# Editing a nanobody against the endoribonuclease YoeB

The target was the bacterial endoribonuclease YoeB: MRLVFEDQGWEDYTSWLKNDRKMLARINRLIEDVKRDPFTGIGKPEPLKYHLPGVWSRRIDDEHRLVYLVTDKEVVILAARYHY

The starting binder was a nanobody (VHH): EVQLVESGGGLVQPGGSLRLSCAASGFTFKYYFMSWVRQAPGKGLEWVATIFYRAGFIYYVDSVKGRFTISRDNAKKSLYLQMNSLRAEDTAVYYCARIGPFVGPDGVEPYIEHRGQGTLVTVSS

A model of the two together, with the target as the first chain:
């Protein structure tokens, strides 16, 4: 499956580069596992509510989540940090 | 400034059709999940349809499947809802909504970040 970053996902991902290389390494591990199997694996994969079919999350830590859309051909990273 | 302006509502008989439009401005329209949500008299908000530009993502609530079609025109920054075979239970104020960033403390919490003023659809004999 191809990996795609939407703008928010890319902004979140790169935000870790300056301040938390450990977090970036964790996110990289999650993304590789999503590419292997989007529905099972590390980080407790969970689907979103019914009106967002195919959107899943995995835990980066207690606060932050990796949110992604799964299609036939692509994994699309929508978010890679907590936003409030 | 983010603006969403709905239009196309009105009075229609059961079995009739309406086309709703939403003009968007103040943001990069293409990159957002966009939804139509509705509020019937005395009821809460119901998600009717959601569209995302990538991968042909489209969601409909079961009660409108086969009757309603969501579409978007990114060049015109416009969201549409074609409503066919209308029923009395479709009577509601319809809102165009931009869905905000995902992620709450324990999972994904999609929410309406912005919406317009709404357009009233009345289906009545």

Residues are numbered sequentially along each chain, without an antibody numbering scheme.

The site combined hydrophobic target residues (L48, L52, V67, L69 and L78) with the acidic E6 and E74, the basic R65 and an aromatic C-terminal tail. The binder's CDR2 covered the acidic side and the target's H51 loop, F33 in CDR1 lay on the hydrophobic patch, and CDR3 reached across it to the tail.

All structures and binding changes here came from computational prediction, not measurement. Each variant was made from the running best, initially the starting design, and compared with it.

## P to S at position 105

This variant ranked worse. Binder P105 had rested on target Y82 and made a backbone hydrogen bond to target R65, whereas serine held no stable contact. Proline's rigid ring may have helped shape CDR3.

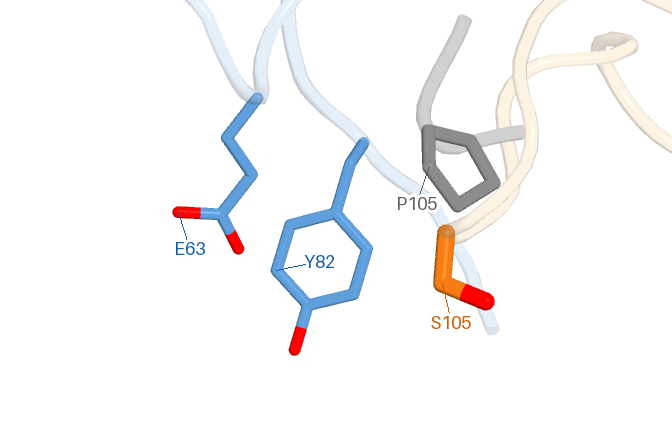
P to S at position 105 near target E63 and Y82, with the old side chain gray, the new one orange and target residues blue. These views use one predicted model apiece and draw its polar contacts as dashes; the text goes by what most predictions agree on, which may be fewer bonds.

## V to L at position 103

Leucine at 103 was predicted to be damaging. The valine had packed against target R65 and Y82, but the variant could not be placed reliably. Leucine branches farther from the backbone than valine, so shape may have mattered.

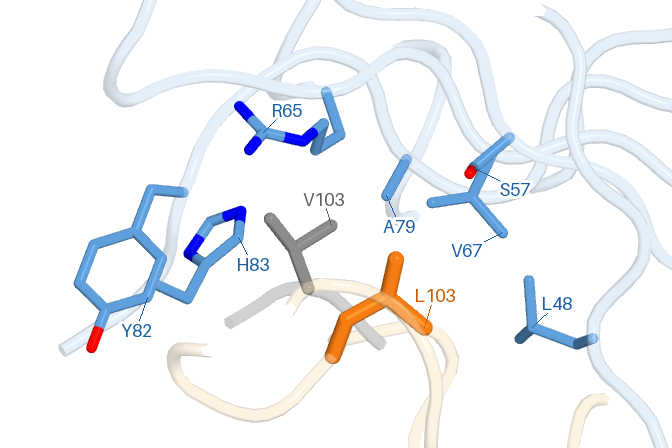
V to L at position 103, with target R65, V67, Y82 and H83.

## F to L at position 57, G to S at position 104, P to S at position 105

Together these edits gave a poorer predicted binder. Binder F57 had covered target L52, P53 and L69, while G104 and P105 lay by target Y82. No dependable pose emerged to show new contacts. Serine at 105 had already been unfavorable alone, but the shares of the three edits could not be separated.

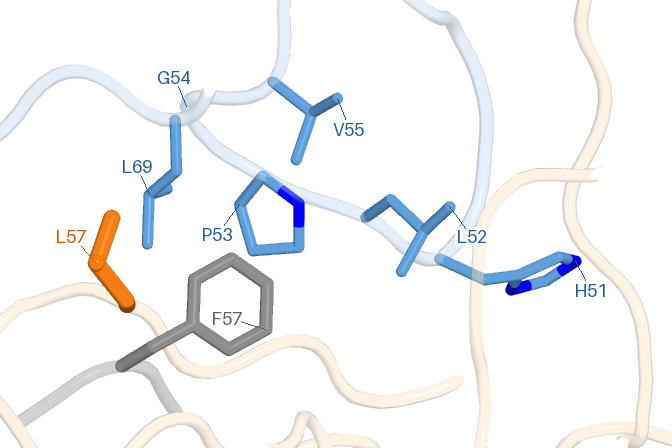
F to L at position 57, with target L52, P53 and L69.

## P to L at position 101

The edit was predicted to be advantageous, and this variant became the running best. Proline had packed on target H83; leucine only grazed that residue and target L48, L52, V67 and L78.

Its neighbors changed more. Binder F102 left target V67 and L78 for Y84, binder V103 reached target H83, and the binder's G104 backbone bonded to target R65, although binder P105 lost target Y82. The benefit probably came from this resettling of CDR3.

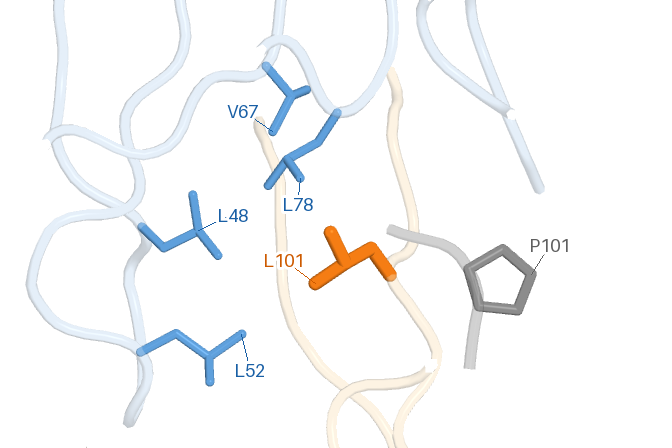
P to L at position 101 near target L48, L52, V67 and L78, with the old binder laid onto the new pose.

## Y to F at position 31

This variant ranked about the same and was not kept. Tyrosine had leaned on target D7, while phenylalanine merely brushed E6 and D7. The hydroxyl apparently contributed little.

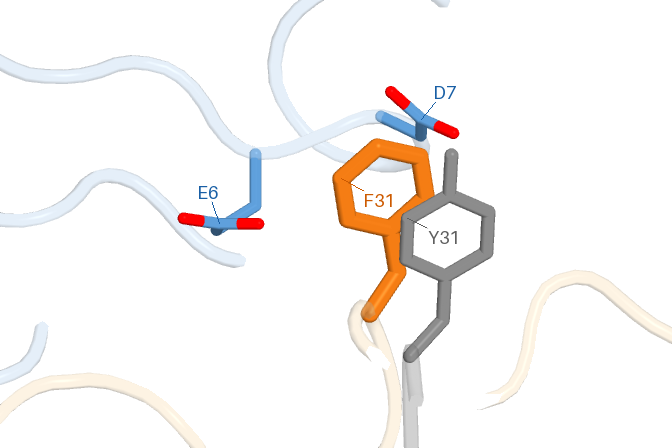
Y to F at position 31, beside target E6 and D7.

## G to S at position 104

Serine alone was predicted to be tolerated, leaving the running best unchanged. It preserved the backbone bond to target R65 and added packing on target Y84. Binder P105 gained target D62 and E63, but CDR2 lost contacts with target E6 and V76, perhaps offsetting the gains.

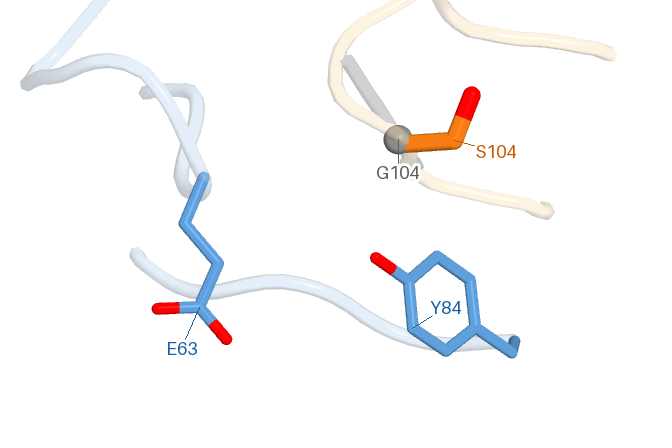
G to S at position 104, with target E63 and Y84.

## F to Y at position 52

Tyrosine made a better predicted binder and was carried forward. Phenylalanine had packed against target E6, L69 and L78. Tyrosine stayed on L69 and hydrogen-bonded to E6. Its hydroxyl likely gave the carboxylate a polar partner while the ring still suited the neighboring leucine.

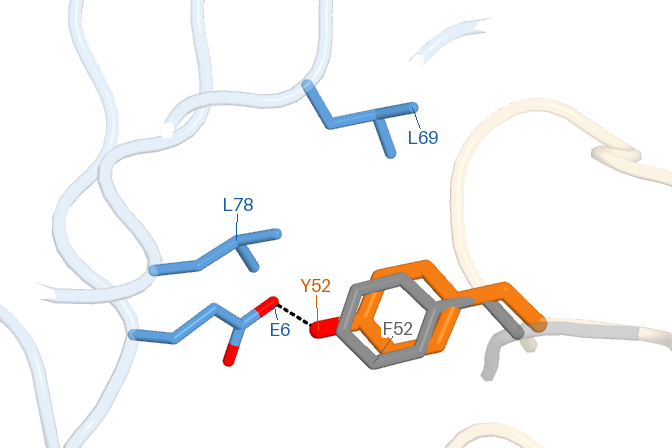
F to Y at position 52, with target E6, L69 and L78.

## P to R at position 110

The variant ranked far worse. Arginine retained proline's packing on target H51 and L52 and even bonded to the backbone of target Y50. However, binder G104 and P105 lost their backbone bonds to target R65 and R59, respectively. One local bond seems to have come at the expense of the wider loop's fit.

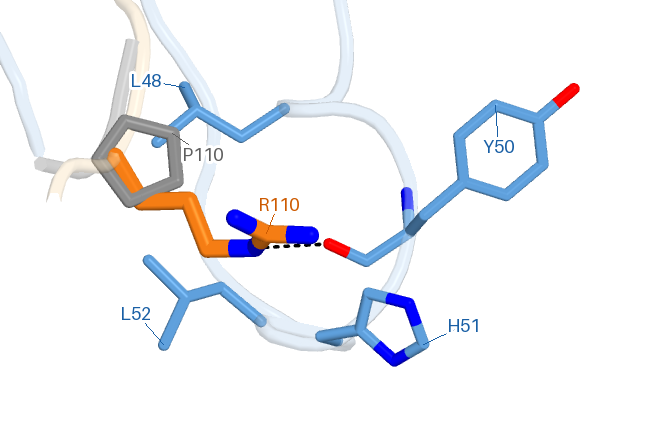
P to R at position 110, with target Y50, H51 and L52.

## R to D at position 54, F to L at position 57, P to A at position 110

This combination was predicted to be damaging. Binder R54 had formed salt bridges with target E6 and E74; aspartate found no lasting partner. Leucine at 57 kept only target L69, alanine at 110 kept only target L52, and binder Y52 and P105 lost hydrogen bonds. Charge repulsion was a plausible contributor, though it was not tested alone.

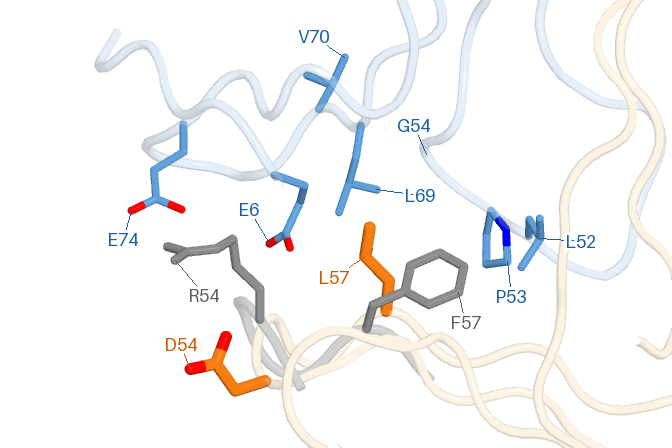
F to L at position 57 and R to D at position 54, with target E6, P53, L69 and E74.

## F to G at position 102

Glycine gave a poorer predicted binder. The phenyl ring had lain against target Y84, whereas glycine only skimmed target H83. Lost packing and a looser backbone could both have contributed.

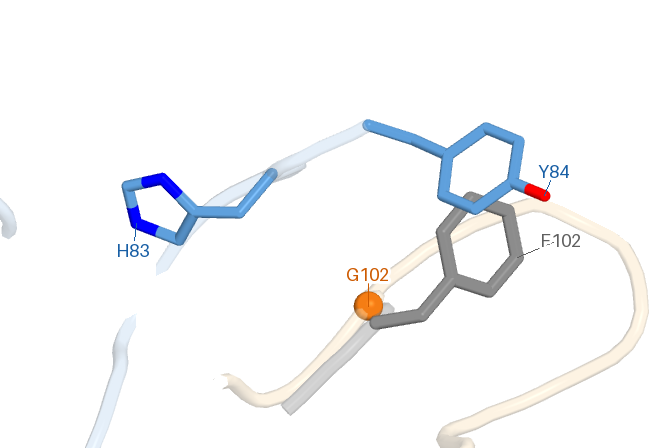
F to G at position 102, beside target H83 and Y84.

## Y to L at position 59

Leucine here ranked worse. Both side chains packed on target H51 and P53, so the contacts did not explain the difference.

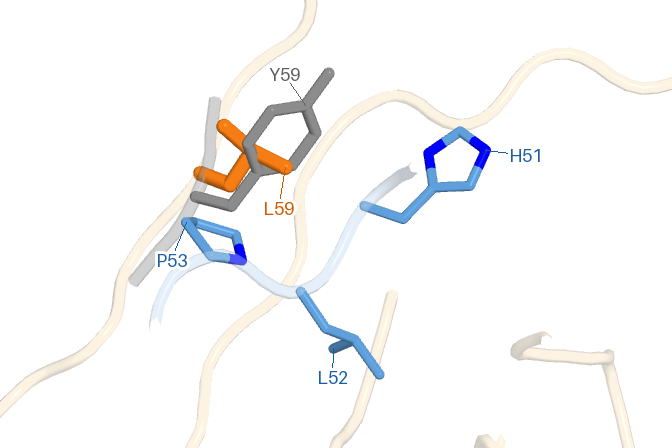
Y to L at position 59, with target H51, L52 and P53.

## L to K at position 101

This edit was predicted to be severely damaging. Lysine packed on target H83, while binder F102 moved from target Y84 back to the hydrophobic patch and binder V103 lost target V67 and H83. Much of the rearrangement seen with leucine was undone, probably because a charged side chain was ill suited to that nonpolar surface.

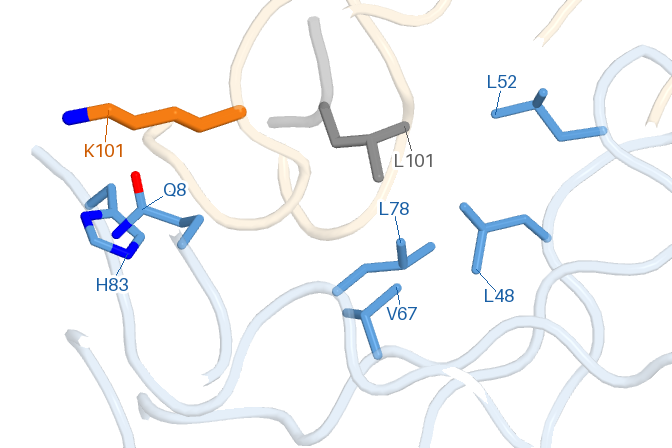
L to K at position 101, with target L48, L52, V67, L78 and H83.

## F to M at position 57

Methionine was predicted to be tolerated but was not adopted. Like phenylalanine, it covered target P53, G54 and L69, suggesting that this contact did not require a ring.

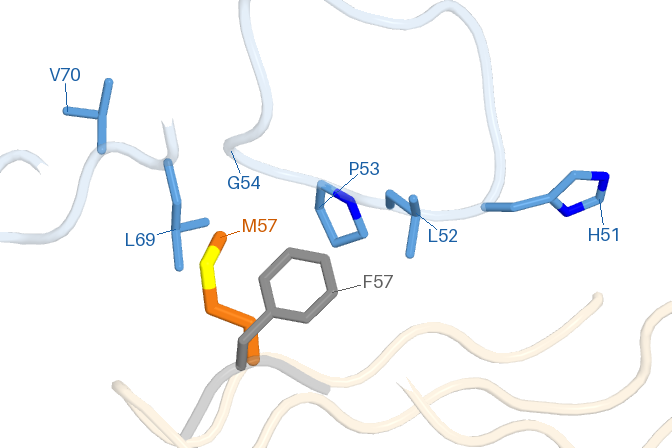
F to M at position 57, with target P53, G54 and L69.

## F to L at position 33, F to V at position 102, P to D at position 105

The result was a much poorer predicted binder. Previously, binder F33 had covered target L52, V55 and L78, binder F102 and P105 had met target Y84, and the P105 backbone had bonded to target R59 and R65. The variant's placement was too uncertain to interpret, and no single edit could be blamed.

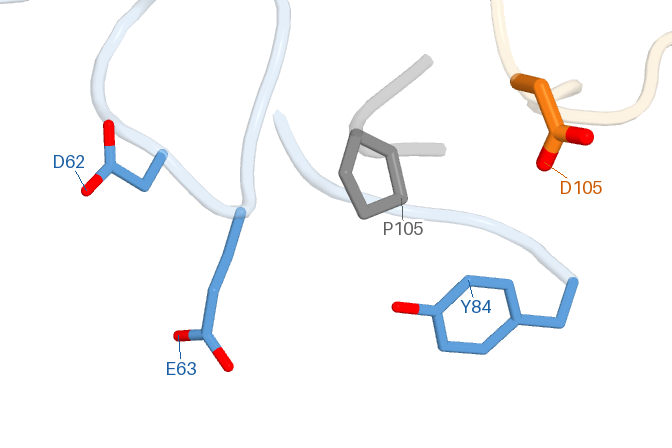
P to D at position 105 near target D62, E63 and Y84, with the variant laid onto the earlier design's pose.

## Y to R at position 52

Arginine ranked worse than tyrosine. It formed a salt bridge with target E6 but gave up target L69, and binder R54 lost both its own bridge to E6 and its packing on target V76. The two arginines may have competed for one carboxylate.

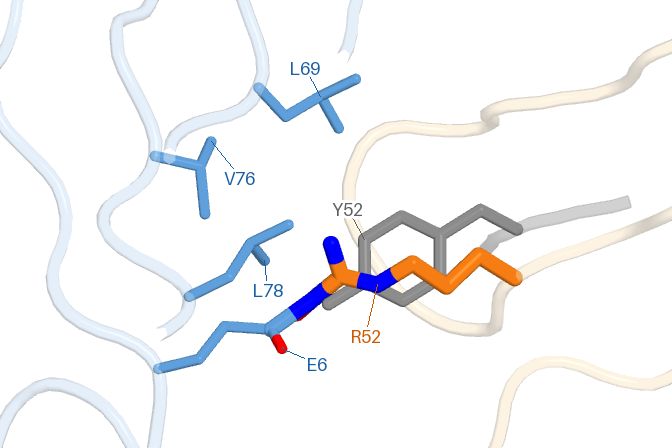
Y to R at position 52, with target E6, L69, V76 and L78.

## Y to H at position 53, F to T at position 57, V to I at position 103

This variant ranked better, and all three edits entered the running best. Histidine maintained the hydrogen bond to target E6. Threonine only lightly touched target P53 and L69, where phenylalanine had packed. Isoleucine kept valine's contacts with target V67, Y82 and H83, including a backbone-to-backbone bond with H83, and added target R65. That extra packing may have helped, but no edit was tested separately.

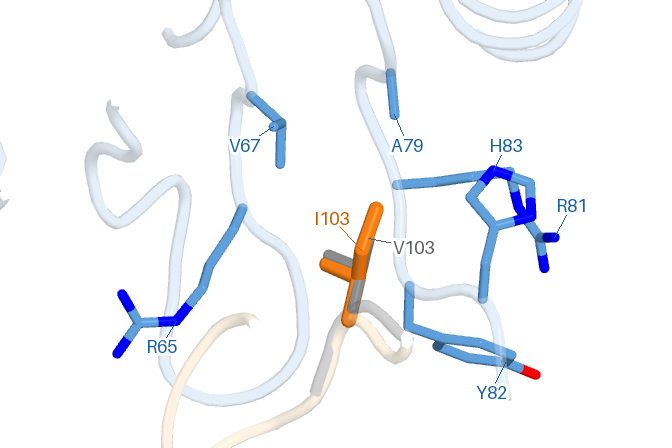
V to I at position 103, with target R65, V67, Y82 and H83.

## F to N at position 102, I to V at position 103, G to S at position 104

These edits were predicted to be tolerated, and the running best stood. Asparagine took over phenylalanine's contact with target Y84, valine lost target R65, and serine kept the backbone bond to R65 while also reaching Y84. Gains and losses may have balanced.

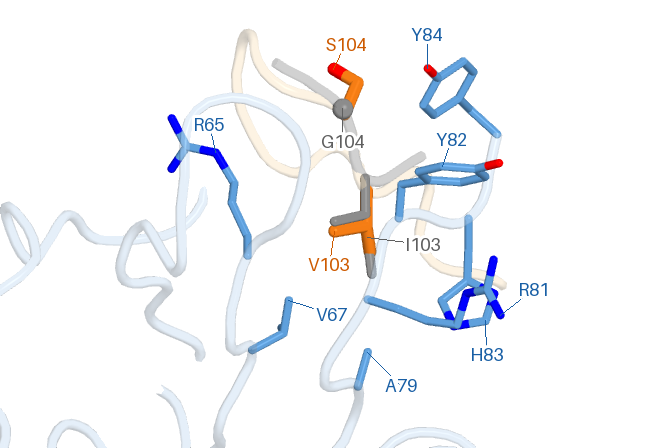
I to V at position 103 and G to S at position 104, with target R65, V67, H83 and Y84.

## G to D at position 104

Aspartate was predicted to be damaging. The backbone bond to target R65 survived, but binder P105 shifted from target Y84 to E63. Since serine alone had been tolerated, the likelier problem was aspartate's greater bulk or its negative charge near target E63.

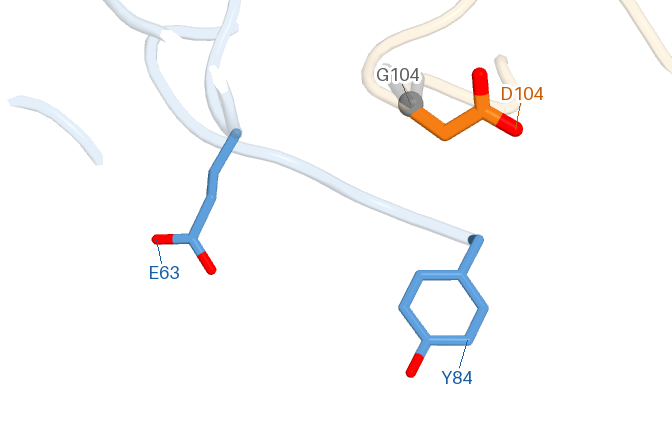
G to D at position 104, with target E63 and Y84.

## F to L at position 33, I to T at position 103, P to F at position 110

This set ranked far worse. Leucine at 33 lost target L52, V55 and L78, which the new phenylalanine at 110 covered instead. Threonine traded isoleucine's packing for hydrogen bonds to the backbone of target R81 and H83. Binder Y52 and G104 also lost their bonds to target E6 and R65. The new contacts apparently could not replace the old, though each edit's part remained unknown.

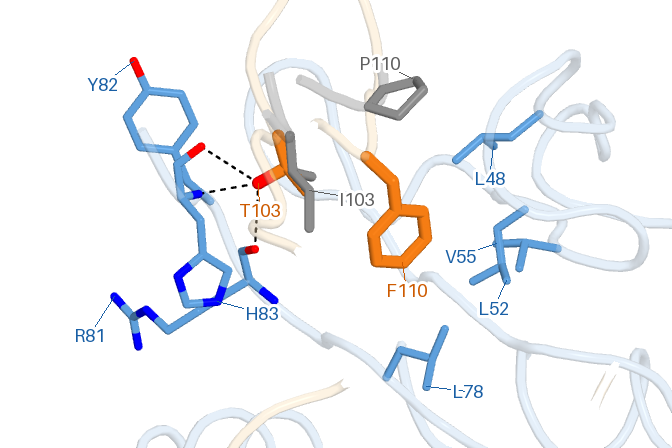
I to T at position 103 and P to F at position 110, with target L52, V55, L78, R81 and H83.

## The resulting design

The overall best carried F to Y at position 52, Y to H at position 53, F to T at position 57, P to L at position 101 and V to I at position 103. It ranked far better than the start, and its interface was predicted with moderate confidence.

Its sequence was: EVQLVESGGGLVQPGGSLRLSCAASGFTFKYYFMSWVRQAPGKGLEWVATIYHRAGTIYYVDSVKGRFTISRDNAKKSLYLQMNSLRAEDTAVYYCARIGLFIGPDGVEPYIEHRGQGTLVTVSS

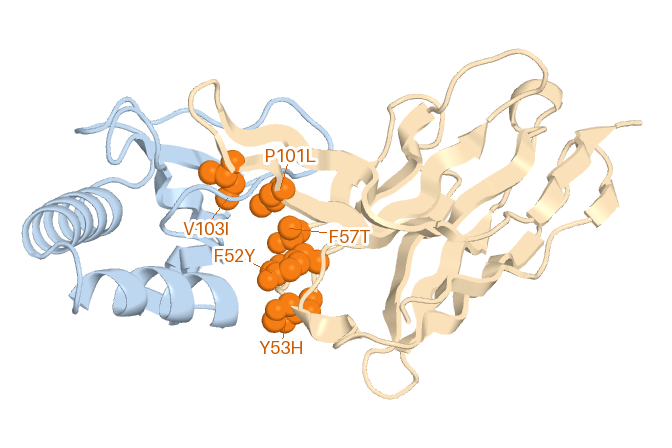
The whole final complex, with the target pale blue, the binder pale orange and side chains that differ from the start as orange spheres.

## What YoeB wants from a binder

At target E6 and E74, the predictions favored tyrosine at binder position 52, a hydrogen-bonding ring at 53 and arginine at 54. Tyrosine was preferred to leucine at 59, while 57 was more permissive.

Over the hydrophobic patch, they favored leucine at 101 and designs that retained binder F33 and P110. Toward the target's tail and R65, they favored a side chain at 102 able to reach target Y84, a nonpolar beta-branched residue at 103, glycine or serine at 104 and proline at 105, with CDR3's backbone hydrogen bonds intact.

The clearest things to avoid were lysine at 101 and arginine at 110, followed by arginine at 52, glycine at 102, leucine at 103, aspartate at 104 and serine at 105. Aspartate at 54 was also suspect. A new hydrogen bond or salt bridge did not ensure better predicted binding when established ones were lost.